The target is a UBC core domain-containing protein from Saccharomycetales.

Target sequence: MHPYHKRLAKEYQAITKANLPGVELVSSEELLSFLFKIHIDNHDLYPDDYYLQVTITDDYPVDSPSVVFINYASSPIPLHPHIYSNGHICLNLLGEDWTPACSIESILLSIQSMLHSNTLAERPPDDAQYTKSAPRDPKRTNFVYHDDNI

Starting minibinder sequence: MTLKELIVLLQGQIAILRHFLRPFRELNRAAGWGQIARIIEYWKRMIGEFKAKLAETKRRYAQ

Predicted structure:
């Protein structure tokens, strides 16, 4: 049993009872793995549904979870200057800005903000090089941050 | 966790939510973006709940 199982159960309960606009919990596995469907209304870059996998790490919430967009149900990885083509997300909240005050819901809001506010139809400039050698788990990498305050 | 530590955590949660909610508020609500408005309403409610808990925790700490 995860040391913070009660916190995770509370977060799960909040997520399933909330009608968080644009987010649907598709599945969860023992409160350690969550699959979310993200939908962005009226945005030319994001007409599809996108699937976000959140995997709870052993030190959660002291440490951030693993958060990755995946190719699920033939849905693509959303096109964004901070989202690699392999689904890895370059977002300060998931790394150096993470604090135990953050939650799965904080991540969902951050991702919604990231997509809704974006107007650039591009990948990170290092996408080809990064995806060639990146570990499967983004928690085992160091992103080269482009300091644009995201 | 001590009450002082809980105060700091609650302040942090509120700050995080406000930071990421700001882009939605800057998006044009007048254009009829129903999802954006609903996202704002949802997270404003959550911020309100954290603010209420923070106020209660501060009162307990001051005693």

Nothing here was measured: every structure and every effect on binding is a model's prediction.

## Design 1: P23S

The binder's Pro23, in helix 1, only grazes target Ser113. Introduced into the starting design, P23S produces a large loss in predicted binding. The model cannot place the variant with confidence, so there are no new contacts to read. So faint a contact hardly explains the loss; proline may instead shape the helix in a way that positions its neighbours. The starting design remains the running best.

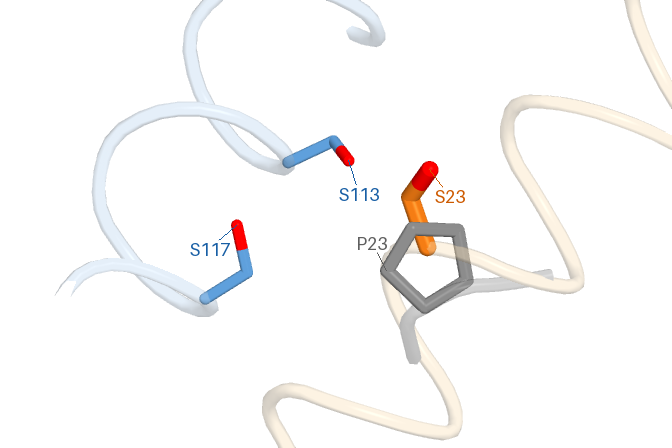
P23S laid onto the earlier pose near target Ser113 and Ser117, with the old side chain gray, the new one orange and target residues blue. The close-ups each come from a single predicted structure, whose polar contacts are dashed; the description keeps to bonds found in a majority of the models.

## Design 2: R38Y

Arg38, in the binder's helix 2, rests against Pro21 in a target loop. Under the R38Y variant, interaction with the target is expected to be disfavoured. No reliable bound arrangement emerges, which leaves the cause open, and the swap is dropped.

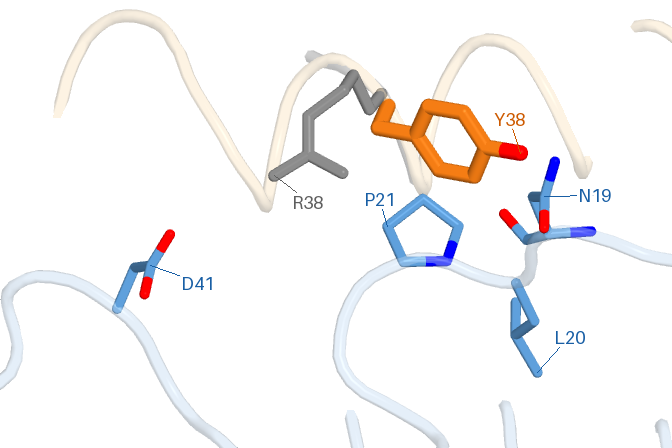
R38Y laid onto the earlier pose, with target Asn19, Leu20, Pro21 and Asp41.

## Design 3: W33T

Trp33 lies in the loop between the binder's helices and makes no lasting contact with the target. W33T strengthens predicted binding. Threonine has no steady partner either, so direct contacts do not explain the gain. A small polar residue may suit the loop better than a bulky aromatic one. This design becomes the running best.

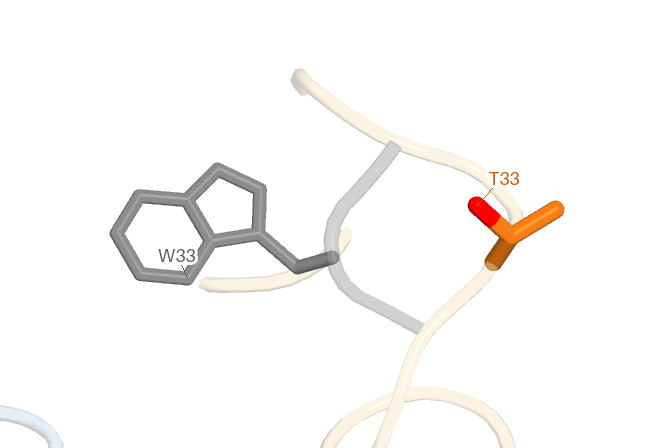
W33T, with the old binder laid onto the new pose and no target residue near enough to draw.

## Design 4: F24S

The binder's Phe24, in helix 1, lies against a target helix at Leu109, Gln112, Ser113 and His116. Calculations indicate that F24S strongly disfavours complex formation. The variant has no dependable pose. Serine is probably too small and polar to replace the broad nonpolar surface of the ring, and the running best keeps Phe24.

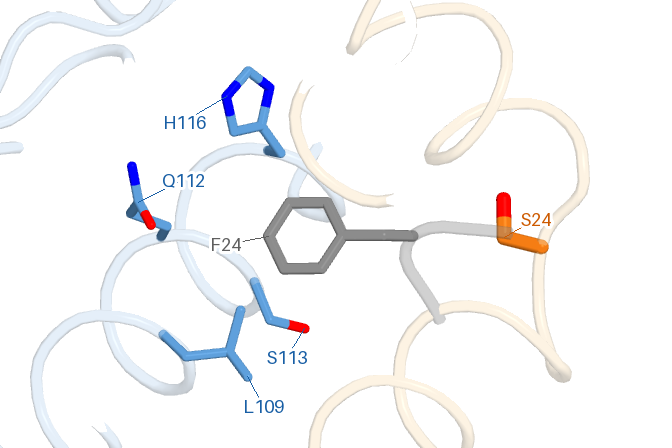
F24S laid onto the earlier pose, facing target Leu109, Gln112, Ser113 and His116.

## Design 5: Y42F

Tyr42, in the binder's helix 2, covers target Ala18, Asn19, Leu20 and Pro21 and hydrogen-bonds to Glu105. Introduced into the running best, Y42F produces a loss in modelled binding.

Phenylalanine, which lacks the hydroxyl, keeps most of the packing but no longer engages target Asn19 or Glu105. Elsewhere, binder Thr33 meets target Asn42. The side chain's shorter reach or lost polarity may be responsible, and this swap cannot separate the two. Tyr42 stays.

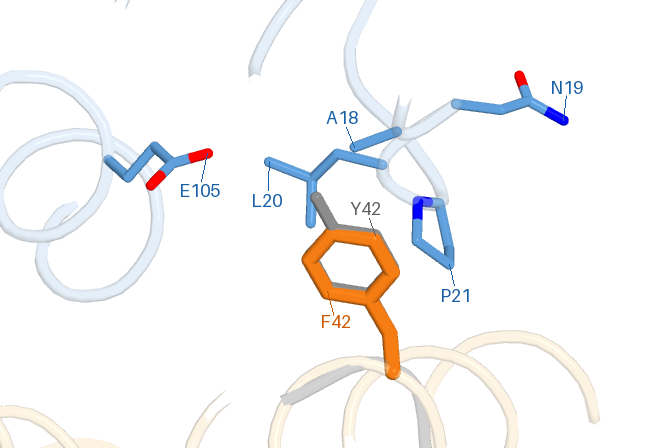
Y42F beside target Ala18, Asn19, Leu20, Pro21 and Glu105.

## Design 6: F24Y

This swap adds a hydroxyl to binder Phe24, the ring touching target Leu109, Gln112, Ser113 and His116. Under the F24Y variant, interaction is predicted to be disfavoured.

Tyrosine hydrogen-bonds to the target backbone at Leu109 and Ser113 and still lies against Gln112 and Ser113, but the packing with Leu109 and His116 goes. A hydroxyl must shed water to enter an interface, and the new bonds may not repay that cost. Phe24 is retained.

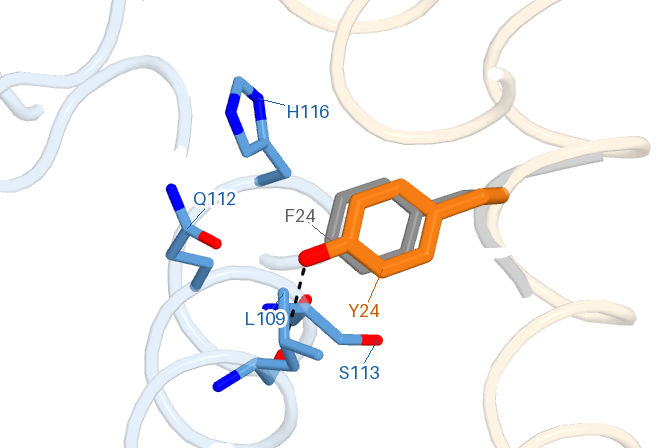
F24Y against target Leu109, Gln112, Ser113 and His116.

## Design 7: Q13I

Gln13, in the binder's helix 1, sits against Ala101 in a target loop. Q13I greatly weakens predicted binding, and the model finds no convincing placement for the variant. Isoleucine branches at its beta carbon, right beside the backbone, which may crowd a close approach to the loop. It also lacks glutamine's polar amide. The swap is set aside.

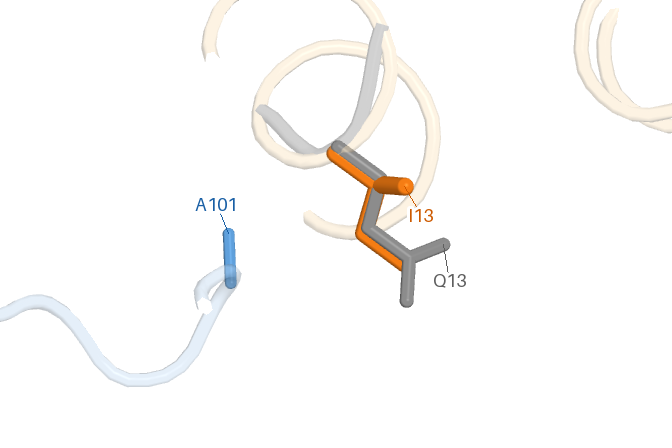
Q13I laid onto the earlier pose beside target Ala101.

## Design 8: Q13V

Valine, a carbon smaller than isoleucine, now replaces binder Gln13 at its contact with target Ala101. Calculations indicate that Q13V strongly disfavours complex formation. Again the pose is uncertain. Since trimming the side chain does not help, the likelier problem is what valine and isoleucine share: beta branching and no polar group. Gln13 stays.

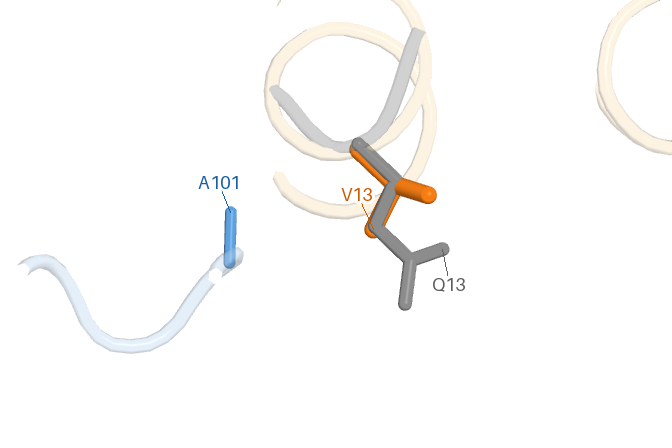
Q13V laid onto the earlier pose beside target Ala101.

## Design 9: L17K

The binder's Leu17, in helix 1, just brushes target Leu109. Introduced into the running best, L17K produces a loss in computed binding.

Lysine finds no steady partner. Binder Gln13 gains a hydrogen bond to the backbone of target Ala101 and binder Phe20 reaches target Ser106, while binder Leu9 loses touch with Ala101. A charge beside a nonpolar patch may disturb how the helix sits. The running best keeps Leu17.

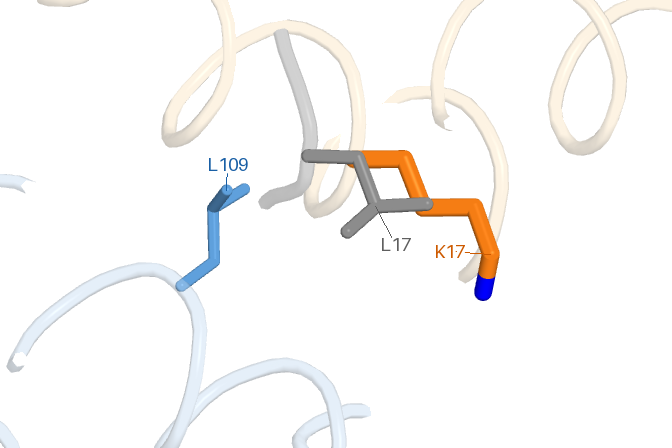
L17K near target Leu109.

## Design 10: M46R

Met46, in the binder's helix 2, has no persistent contact with the target. Under the M46R variant, interaction is expected to be favoured. Arginine forms a salt bridge with target Glu105. Its long, positively charged side chain suits this acidic neighbour as neutral methionine cannot, which plausibly explains the gain. The running best now carries W33T and M46R.

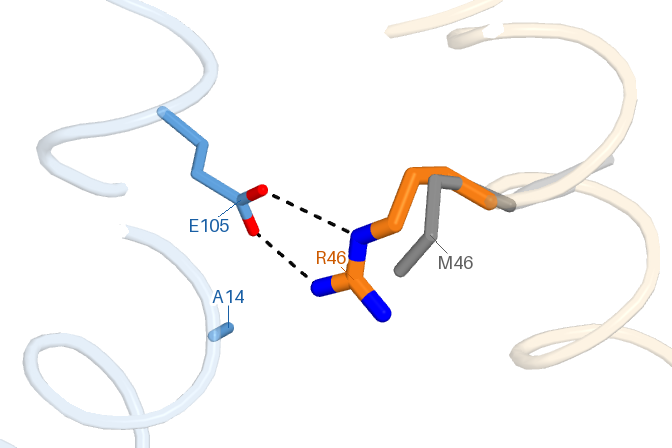
M46R with target Ala14 and Glu105.

## Design 11: Q13N

This swap shortens binder Gln13, still resting on target Ala101, while preserving its amide. Q13N leaves predicted binding essentially unchanged.

Asparagine only skims Ala101, and binder Leu9 picks up target Pro100. Taken with the isoleucine and valine designs, this suggests that being polar or free of beta branching matters more here than length. The swap is not carried forward.

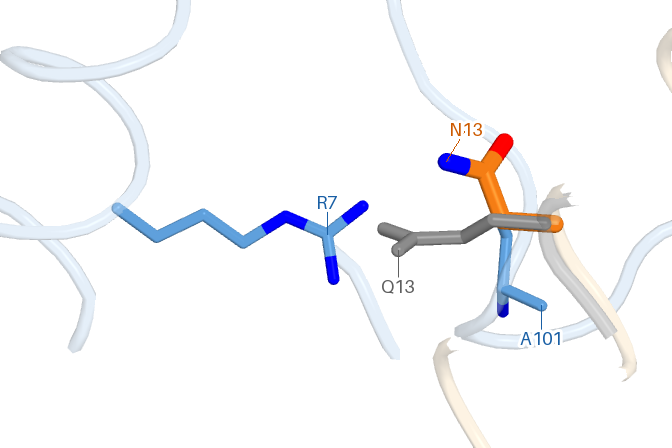
Q13N with target Arg7 and Ala101.

## Design 12: L27A

Leu27, late in the binder's helix 1, leans on target His116 and Ser117. Calculations indicate that L27A is roughly neutral toward complex formation. Alanine gives up those contacts, while binder Ile39 gains one with target Gln112. Either the leucine contributes little or the new packing compensates, so a visible contact need not be an essential one. The running best is unchanged.

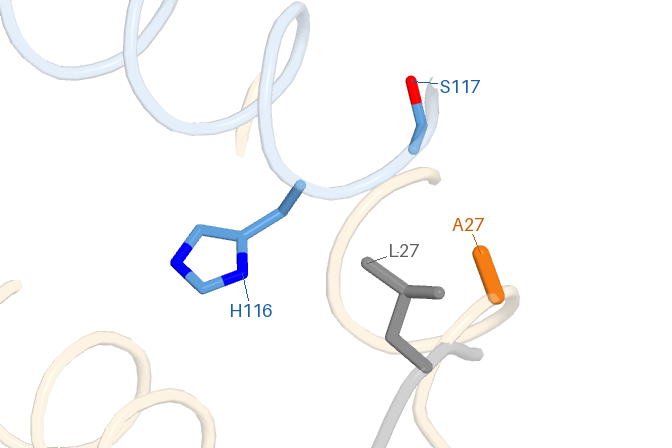
L27A opposite target His116 and Ser117.

## Design 13: Y42W

Binder Tyr42 spans target Ala18 through Pro21 and hydrogen-bonds to Glu105. Introduced into the running best, Y42W produces almost no net change in predicted binding.

Tryptophan loses the hydrogen bond but covers the whole stretch, including target Asn19, which phenylalanine misses. Broad coverage by a ring bearing a polar group therefore seems sufficient even without the bond. Tyr42 remains in place.

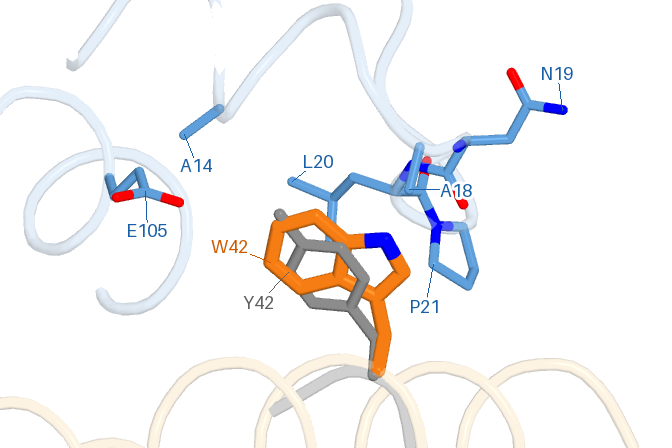
Y42W among target Ala14, Ala18, Asn19, Leu20, Pro21 and Glu105.

## Design 14: G12L

Gly12, in the binder's helix 1, makes only glancing contact with target Ala101. Under the G12L variant, interaction is expected to be largely unaffected. Leucine does settle against Ala101, so there is room for a side chain, but perhaps it buries too little surface to matter. The running best keeps glycine.

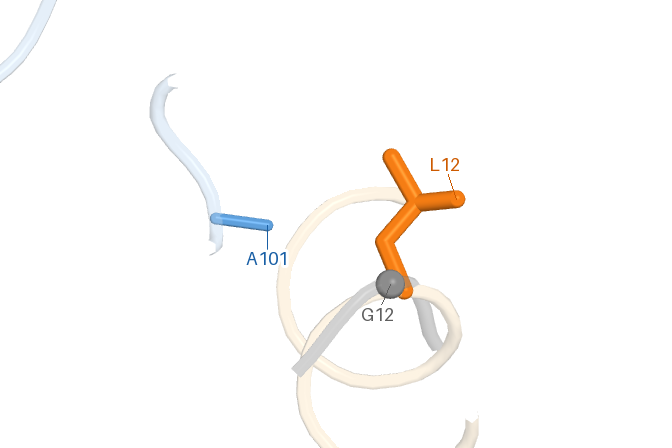
G12L beside target Ala101.

## Design 15: R38W

In the running best, binder Arg38 touches target Pro21 and also forms a salt bridge with Asp41. R38W leaves modelled binding about the same.

Tryptophan keeps the Pro21 contact without the salt bridge, and binder Ile39 gains packing with target Gln112. The charge thus appears dispensable. The contacts do not explain why tyrosine fares worse, though that swap is made in an earlier running best. Arg38 stays.

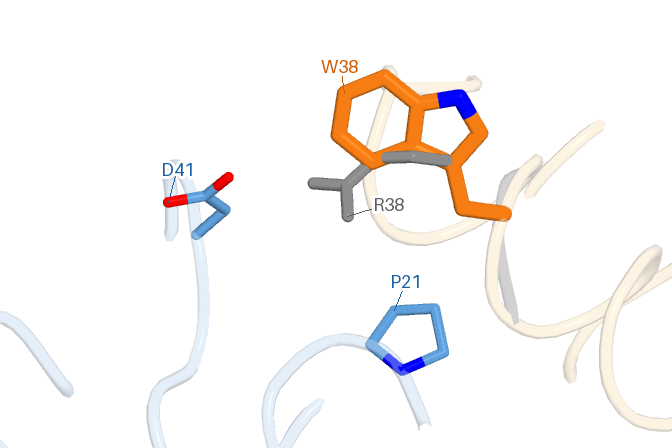
R38W with target Pro21 and Asp41.

## Design 16: Q35S

Gln35, early in the binder's helix 2, hydrogen-bonds to target His116 and to the backbone of His39 and Asp41, and also lies against Asp41. Calculations indicate that Q35S is about neutral toward complex formation.

Serine keeps only the packing with Asp41. Elsewhere, binder Leu17 meets target Leu109, binder Ile39 meets target His116, and binder Trp43 hydrogen-bonds to target Gln112, while binder Tyr42 loses its bond to target Glu105. These adjustments may offset the missing hydrogen bonds. The swap is not kept.

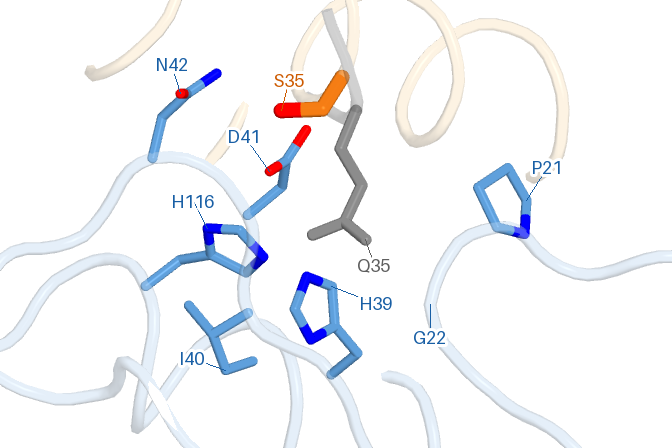
Q35S near target Pro21, Gly22, His39 through Asn42, and His116.

## Design 17: W43I

Trp43, in the binder's helix 2, presses against target Leu20, Glu105 and Leu109. W43I greatly strengthens predicted binding.

Isoleucine touches only Leu109, and the surrounding contacts shift. The binder's Phe20, Gln35 and Tyr42 gain packing with target Ser106, Pro21 and Glu105, respectively. Binder Phe20 leaves target Leu93, and binder Phe24 leaves target Leu109 and His116. One reading is that the bulky tryptophan keeps the helices from seating well, while a compact nonpolar residue lets them settle. The swap is carried forward.

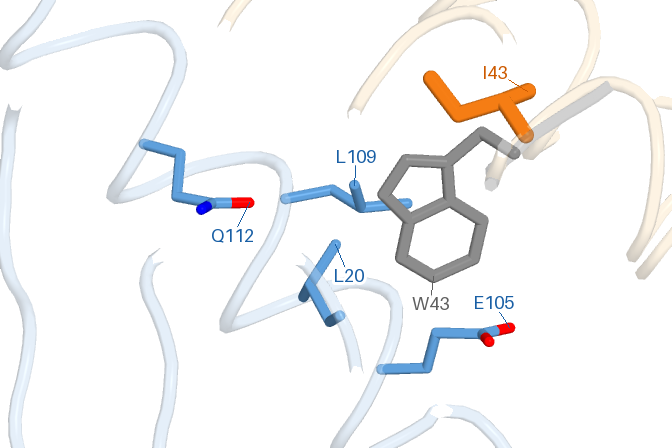
W43I with target Leu20, Glu105, Leu109 and Gln112.

## What this target wants from a binder

The best design of the series combines W33T, M46R and W43I. It is predicted to bind far better than the start, and its interface is modelled with confidence.

Final sequence: MTLKELIVLLQGQIAILRHFLRPFRELNRAAGTGQIARIIEYIKRRIGEFKAKLAETKRRYAQ

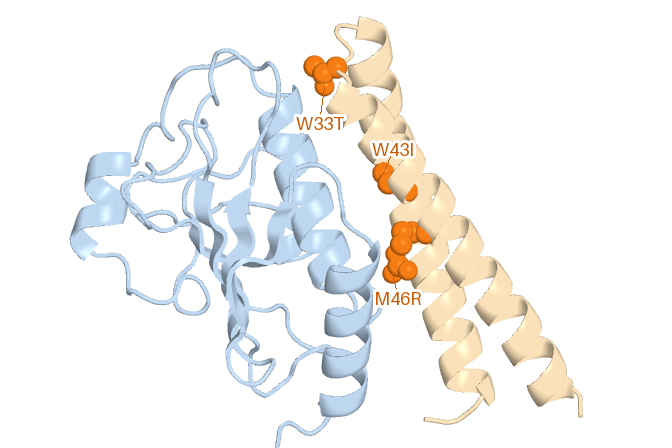
The final complex, with the target pale blue, the binder pale orange and the side chains that differ from the start as orange spheres.

Along the binder's helix 1, the predictions favour a mostly nonpolar face. Leu9, Gln13 and Ile16 gather around target Ala101, while Phe20 and Phe24 lie along the target helix from Ser106 to Ser113. Binder position 24 does best with phenylalanine, and position 13 with an amide side chain. Pro23 and Leu17 are preferred to their tested replacements despite scant contact. The roles of binder Leu9, Ile16 and Phe20 rest on contacts alone, since none is swapped.

Along helix 2, the predictions favour tyrosine or tryptophan at 42 to cover target Ala18 through Pro21, compact isoleucine at 43 against target Leu109, and arginine at 46 to pair with target Glu105. In the binder's loop, threonine is preferred to tryptophan at 33. Positions 12, 27 and 35 tolerate the swaps tried, and 38 accepts tryptophan as well as arginine.

The binder residues to avoid, according to the model, are beta-branched nonpolar ones at 13, lysine at 17, serine at 23, serine or tyrosine at 24, tyrosine at 38, phenylalanine at 42 and bulky tryptophan at 43.